# Nanobody substitutions against an archaeal DUF3378 protein

The target is a DUF3378 domain-containing protein from Archaea. Its site lies mostly on strands and mixes hydrophobic side chains with small polar residues and arginines.

Target sequence: MELNDYVGKPCRSKTAYEFLPKKLTKLNLEKLKEKLEKKATIEVNSKLLIIMKLNNHTISLFPSGRILVRGERDENKAKQTAQEIIKIIKKQ

Starting nanobody: QVQLVETGGGLVQAGGSLRLSCAASGRPISRLTVAWFRQAPGTEREFVALIRASGRTHYADSVKGRFVISRDNDKNMAYLQMNSLKSEDTAIYYCGAPPADLDFGLDDEDYYQYWGQGTQVTVSS

Backbone model:
């Protein structure tokens, strides 16, 4: 599992799970879009934010590597969805 | 592209009122979420209020009942009416807009792509 490079926790609003990289990270979201489209439905795409649907969850991805998983109350299922995104990020 | 410019800041005594303006260009404000954030020295930007493209509004607990956000679609302007000001309201106020009109996350500064340069509000006791 690749989550050892990330810290996961419930978001302050309690409507999402947040996953943060442990080290400073800067992602090129434009380059990641094509890889993400193969696994998820992209709803919003910009240099500063990708919003996508995967596993019936809404996921926000930021250039910092911050991941927010919405629509899931089970921490383990939220972690599984975050793992799918993290694997795509690391295969750049 | 969207450009945002804040005006209306200044010095005001505690208990007083001030109205901030956010001029938008590049897109109709009727199609944007516009939000106000503020930043005091040594702190991170703090959500204040937003108005969605639909016209729905949302406020931080610290300003509810004192601040009113509104907009004028014909002038492409958003406004923040600040009443009953306290010294704690002293900050640089920024208007911002996300890349899309979202149903969530809009009190989180990371969702905002466009920012003005800010306007200073100072509340003296």
């Amino acid at each position: 599992m690749e989550l050892n490079d990330y810290v996961g926790k419930p978001c302050r609003s309690k409507t999402a799970y947040e996953f943060l990289p442990k080290k400073l990270t800067k992602l090129n979201l434009e380059k990641l879009k094509e890889k993400l489209e193969k696994k998820a439905t992209i709803e919003v795409n910009s240099k500063l934010l990708i919003i996508m649907k995967l596993n019936n969850h809404t996921i926000s991805l930021f250039p910092s590597g911050r991941i927010l998983v919405r629509g899931e109350r089970d921490e383990n299922k939220a972690k599984q969805t975050a793992q799918e995104i993290i694997k795509i990020i690391k295969k750049q | 592209q969207v450009q945002l410019v804040e005006t209306g800041g200044g010095l005001v005594q505690a208990g007083g009122s001030l109205r901030l303006s956010c001029a938008a260009s590049g897109r109709p404000i009727s199609r944007l979420t516009v939000a106000w954030f503020r930043q005091a020295p040594g702190t991170e930007r703090e959500f204040v209020a937003l108005i969605r493209a639909s016209g729905r509004t949302h406020y931080a607990d610290s300003v509810k009942g004192r601040f009113v956000i509104s907009r004028d679609n014909d002038k492409n302007m958003a406004y923040l009416q600040m009443n009953s000001l306290k010294s704690e309201d002293t900050a640089i106020y920024y208007c911002g807009a996300p890349p899309a009109d979202l149903d969530f996350g809009l009190d989180d500064e990371d969702y905002y792509q466009y920012w003005g340069q800010g306007t200073q509000v100072t509340v003296s006791s």

All structures and outcomes here are computed predictions, not measurements. Numbering is sequential along each chain and follows no antibody scheme.

The starting binder meets the target through CDR3. Its P99, L102, F104, Y111 and Q113 cover a surface that includes target L48, L49, I51, F62 and L68, while its D108 and D110 form salt bridges with target R66. Each candidate is made from, and compared with, the baseline: the best design so far.

## Y111->H

Y111->H is predicted to bind worse. Histidine keeps tyrosine's hydrogen bond to target S60 and its contact with target L49 and F62, but loses the packing against S60 and L68. The smaller, more polar ring probably covers this patch less well.

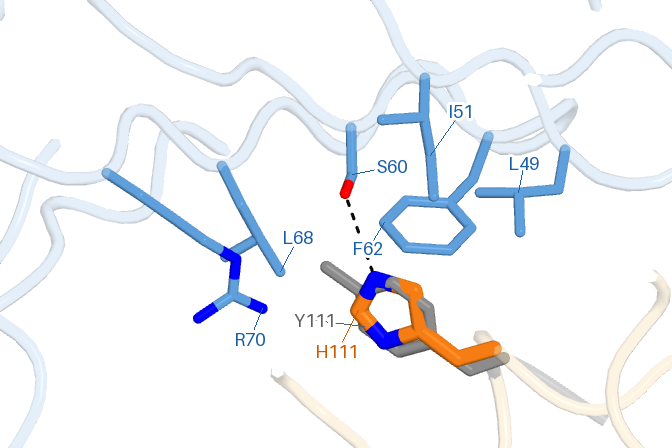
Y111->H beside target L49, I51, S60, F62, L68 and R70, with the old side chain gray, the new one orange and target residues blue. Here and below, any dashes link polar atoms that lie close in one sampled model; the description keeps to bonds found in a majority of the models.

## D103->I

D103->I leaves predicted binding about the same and is not kept. Neither side chain makes steady contact with the target, which may be why losing the charge matters little.

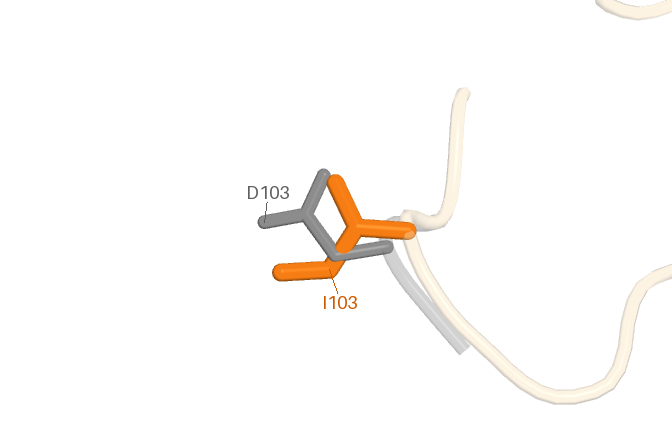
D103->I, with no target residue near enough to draw.

## P99->V

P99->V is computed to be favorable and becomes the baseline. Proline rests against target L49, whereas valine also reaches L48, so its branched hydrophobic side chain may suit these leucines better. Elsewhere, binder Y111 gains a hydrogen bond to target R70 and binder Q113 loses its bond to target S46, suggesting that the loop also settles differently.

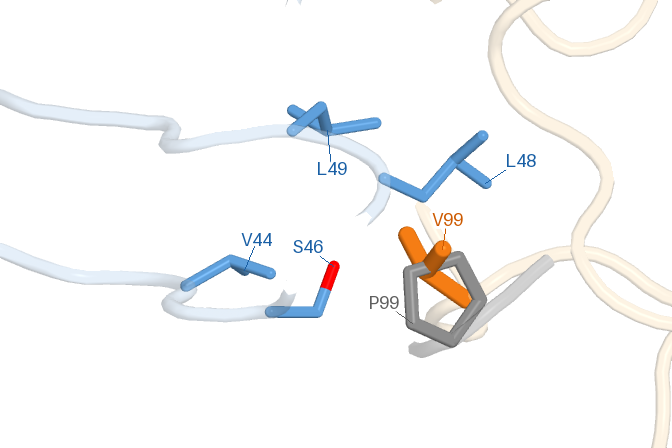
P99->V with target V44, S46, L48 and L49.

## Y112->R

The Y112->R candidate is expected to be a far weaker binder. Tyrosine only grazes target L48, yet the arginine variant cannot be placed reliably on the target. So light a contact does not explain the loss; the ring may help support CDR3.

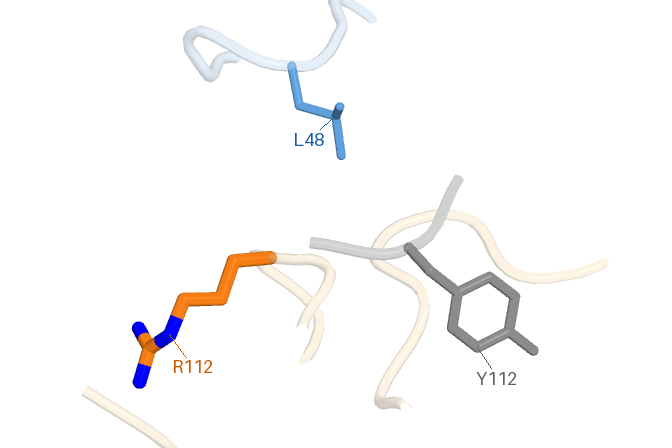
Y112->R laid onto the baseline pose, near target L48.

## A100->V

A100->V gives a poorer predicted binder. Valine presses against target V44, which alanine only brushes, but binder Y111 loses its hydrogen bond to target R70. The added bulk may shift the loop.

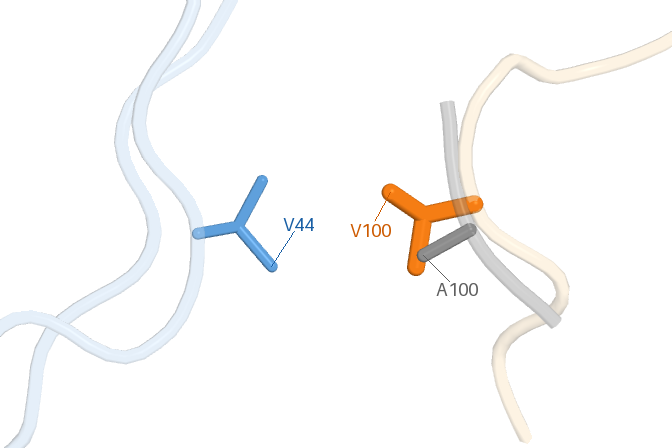
A100->V beside target V44.

## L102->Q, F104->W and D110->T

Together, L102->Q, F104->W and D110->T are predicted to bind far worse, and no reliable complex emerges. In the baseline, binder L102 and F104 share target I51, with F104 also against target T58 and R70, while binder D110 meets target F62 and R66. Added polarity, a larger ring or the lost charge could each be responsible.

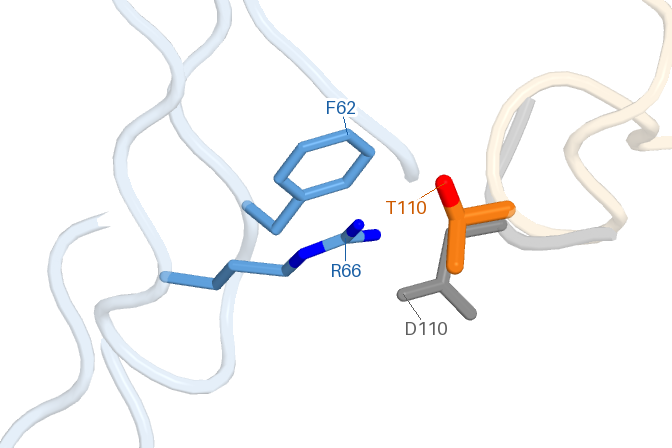
D110->T laid onto the baseline pose, with target F62 and R66.

## D108->L

D108->L is computed to be strongly unfavorable. Aspartate forms a salt bridge with target R66, which leucine cannot do, and the variant has no dependable bound pose. The charge pair probably helps anchor the loop.

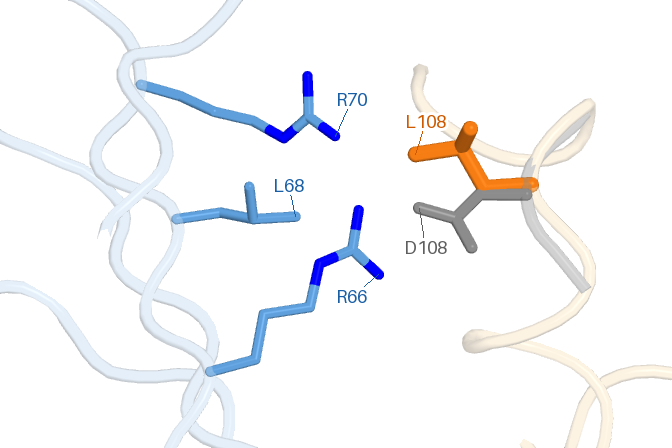
D108->L laid onto the baseline pose, with target R66, L68 and R70.

## D110->I

With D110->I, the nanobody is a far poorer predicted binder, and its placement becomes uncertain. Aspartate lies against target F62 and pairs with target R66. Isoleucine could in principle suit the aromatic ring, but hydrophobicity apparently cannot replace the salt bridge.

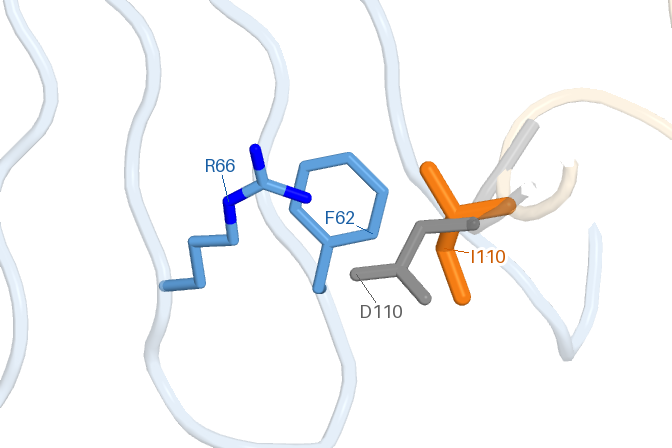
D110->I with target F62 and R66.

## G105->S, D108->S and D110->Y

Combining G105->S, D108->S and D110->Y is expected to give a much weaker binder, with no trustworthy pose. The candidate removes the acids that pair with target R66, along with a glycine that skims target R70. Lost salt bridges would fit the single substitutions at 108 and 110, though the effects here cannot be separated.

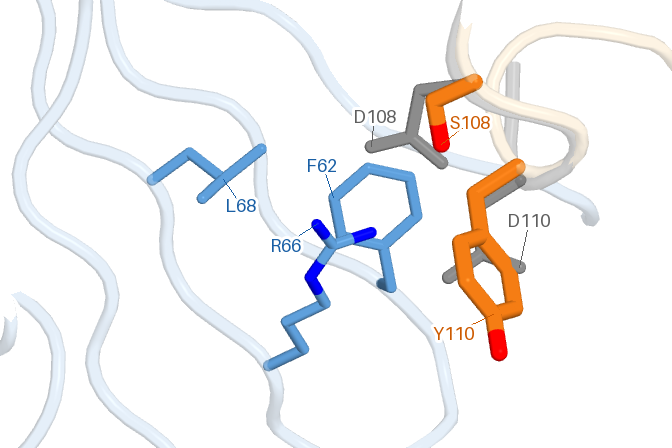
D110->Y and D108->S laid onto the baseline pose, with target F62, R66 and L68.

## A53->R

A53->R is computed to be roughly neutral, so the baseline stands. This CDR2 position holds no steady target contact as either alanine or arginine.

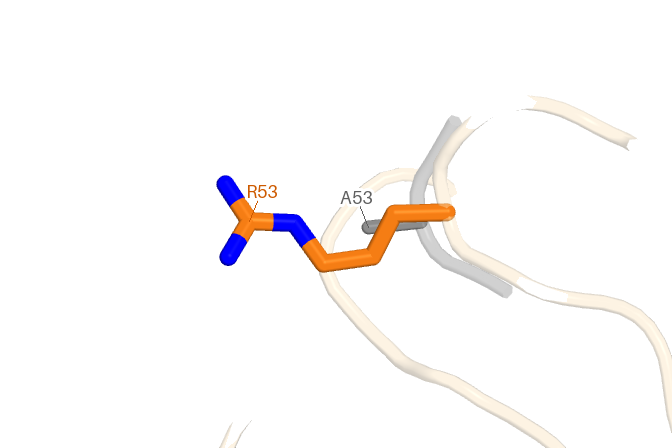
A53->R, with no target residue close enough to show.

## V34->M, F104->Y and Q113->E

The candidate carrying V34->M, F104->Y and Q113->E is predicted to bind better, and all three substitutions enter the baseline. Binder position 34, in CDR1, has no steady target contact before or after. Tyrosine at 104 keeps an aromatic ring against target T58 and R70 but gives up target I51. Glutamate at 113 sits against target L48, which glutamine only brushes in the preceding baseline. A more polar ring may suit threonine and arginine, and the closer leucine contact may help, but no substitution can be credited alone.

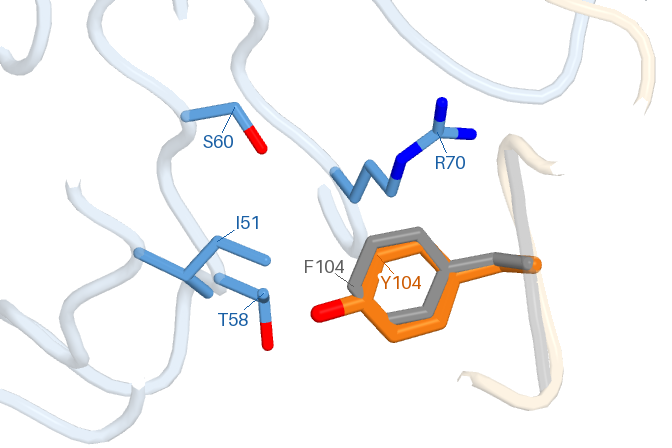
F104->Y with target I51, T58, S60 and R70.

## Y104->R, G105->N and D107->F

Y104->R, G105->N and D107->F are jointly computed to be highly unfavorable, leaving no reliable pose. Arginine replaces the ring lying on target T58 and R70, and might repel the latter. Asparagine may restrict the backbone where glycine skims R70, while binder D107 has no steady target contact to lose. The cause is not isolated.

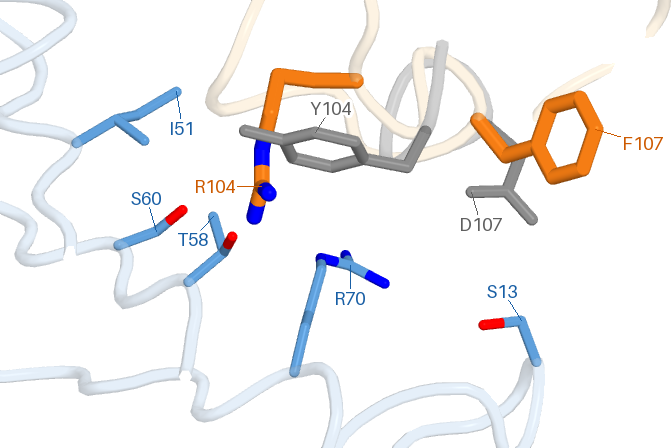
Y104->R and D107->F laid onto the baseline pose, with target S13, I51, T58, S60 and R70.

## A100->L

A100->L is expected to make a weaker binder. Leucine turns alanine's light touch on target V44 into firm contact, but binder E113 loses its packing against target L48. As with valine, a local gain comes with a loss elsewhere, suggesting limited room.

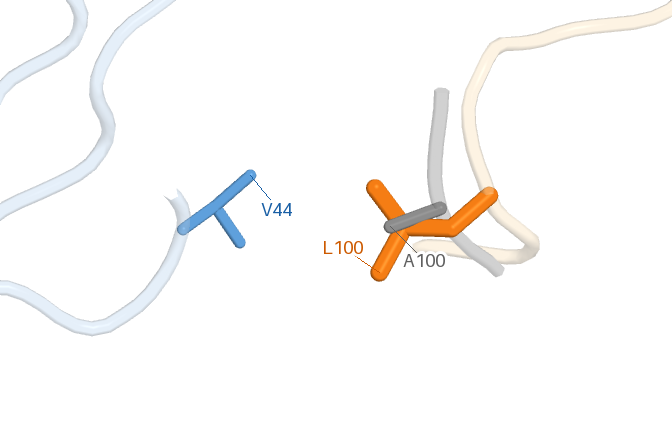
A100->L beside target V44.

## V99->L

The V99->L candidate is predicted to bind worse. In this baseline valine rests on target L49, and leucine keeps that contact while adding target S46. No lost contact explains the result; the longer side chain may fit awkwardly beside the polar serine.

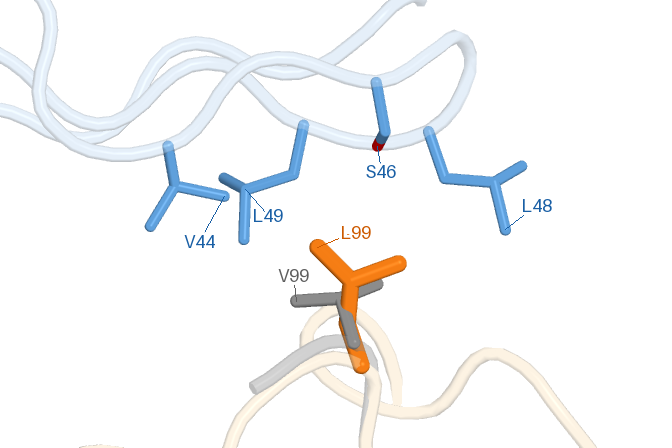
V99->L with target V44, S46, L48 and L49.

## V99->Y

V99->Y yields a far poorer predicted binder. Tyrosine extends beyond target L49 to S46 and L48, while binder E113 loses its own packing on L48. The ring may crowd that glutamate, consistent with a penalty that grows as position 99 exceeds valine's size.

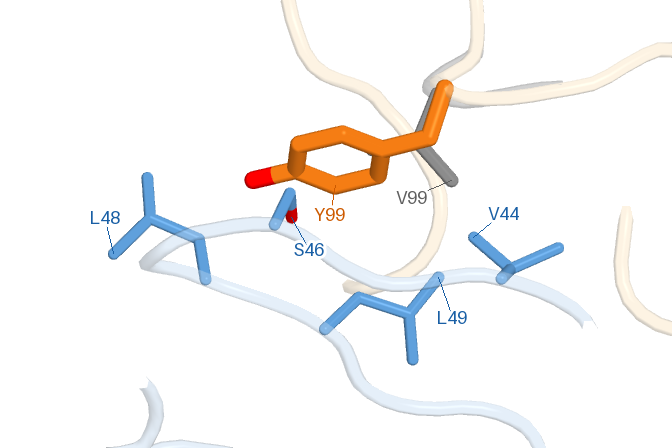
V99->Y with target V44, S46, L48 and L49.

## E109->W

E109->W is computed to be unfavorable. Neither residue steadily contacts the target, so contacts offer no explanation. Exposing a large hydrophobic ring, or removing negative charge near an arginine-bearing site, might carry a cost.

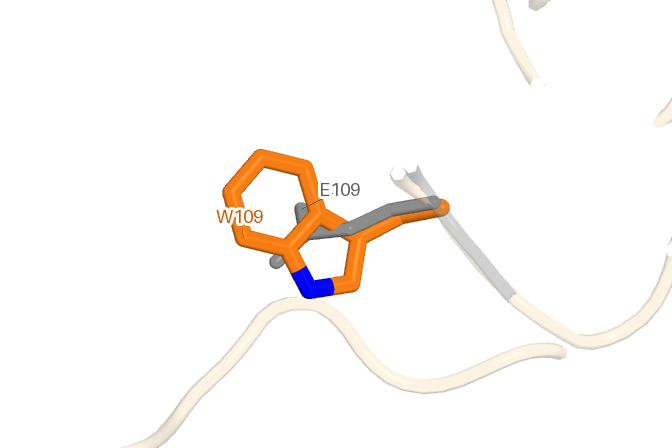
E109->W, with no target residue within drawing range.

## L102->M, G105->W and D108->N

With L102->M, G105->W and D108->N, the nanobody is predicted to bind far worse and has no dependable pose. Methionine replaces the leucine on target I51, tryptophan adds bulk where glycine grazes target R70, and asparagine removes the charge paired with target R66. The lost charge is a plausible cause given D108->L, but the other substitutions may contribute.

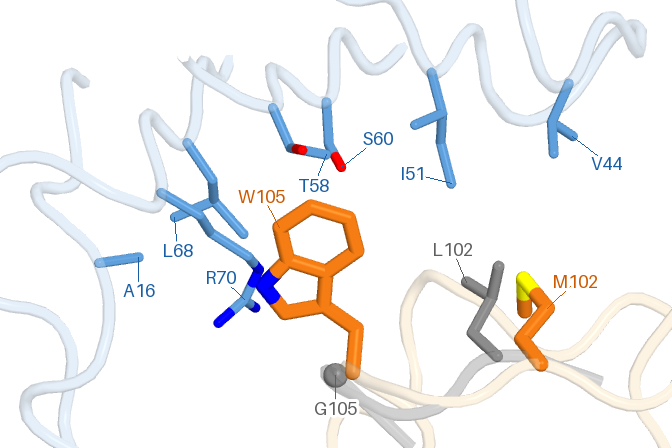
L102->M and G105->W laid onto the baseline pose, with target residues including V44, I51, T58 and R70.

## The design with V34->M, P99->V, F104->Y and Q113->E

The best design overall carries these four substitutions. It is predicted to bind far better than the starting nanobody, with moderate confidence in the modelled interface.

Final sequence: QVQLVETGGGLVQAGGSLRLSCAASGRPISRLTMAWFRQAPGTEREFVALIRASGRTHYADSVKGRFVISRDNDKNMAYLQMNSLKSEDTAIYYCGAPVADLDYGLDDEDYYEYWGQGTQVTVSS

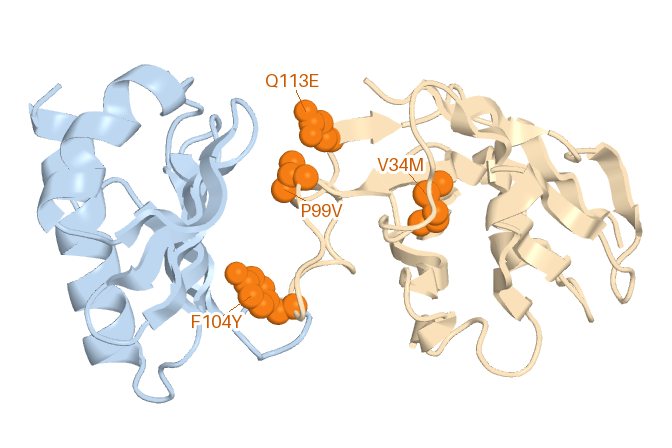
The whole final complex, with the target pale blue, the binder pale orange and side chains that differ from the start as orange spheres.

## What this target wants from a binder

The predictions favor a CDR3 that combines acidic anchors with closely fitted hydrophobic and aromatic side chains. Binder D108 and D110 pair with target R66. Binder Y111 covers target L49, F62 and L68 and hydrogen-bonds to target S60 and R70. At binder position 99, against target L49, compact valine fares best of the residues tried.

The favored design also places its L102 on target I51, its Y104 on target T58 and R70, and its E113 on target L48. These choices, like binder M34 and G105, are less certain because those positions change only in combinations.

The predictions argue most strongly against removing the acid at binder position 108 or 110, or introducing V99->Y or Y112->R. They also disfavor V99->L, Y111->H and E109->W. Binder position 100 is best kept small: there, as at 99 beyond valine, larger side chains add local contact yet weaken predicted binding.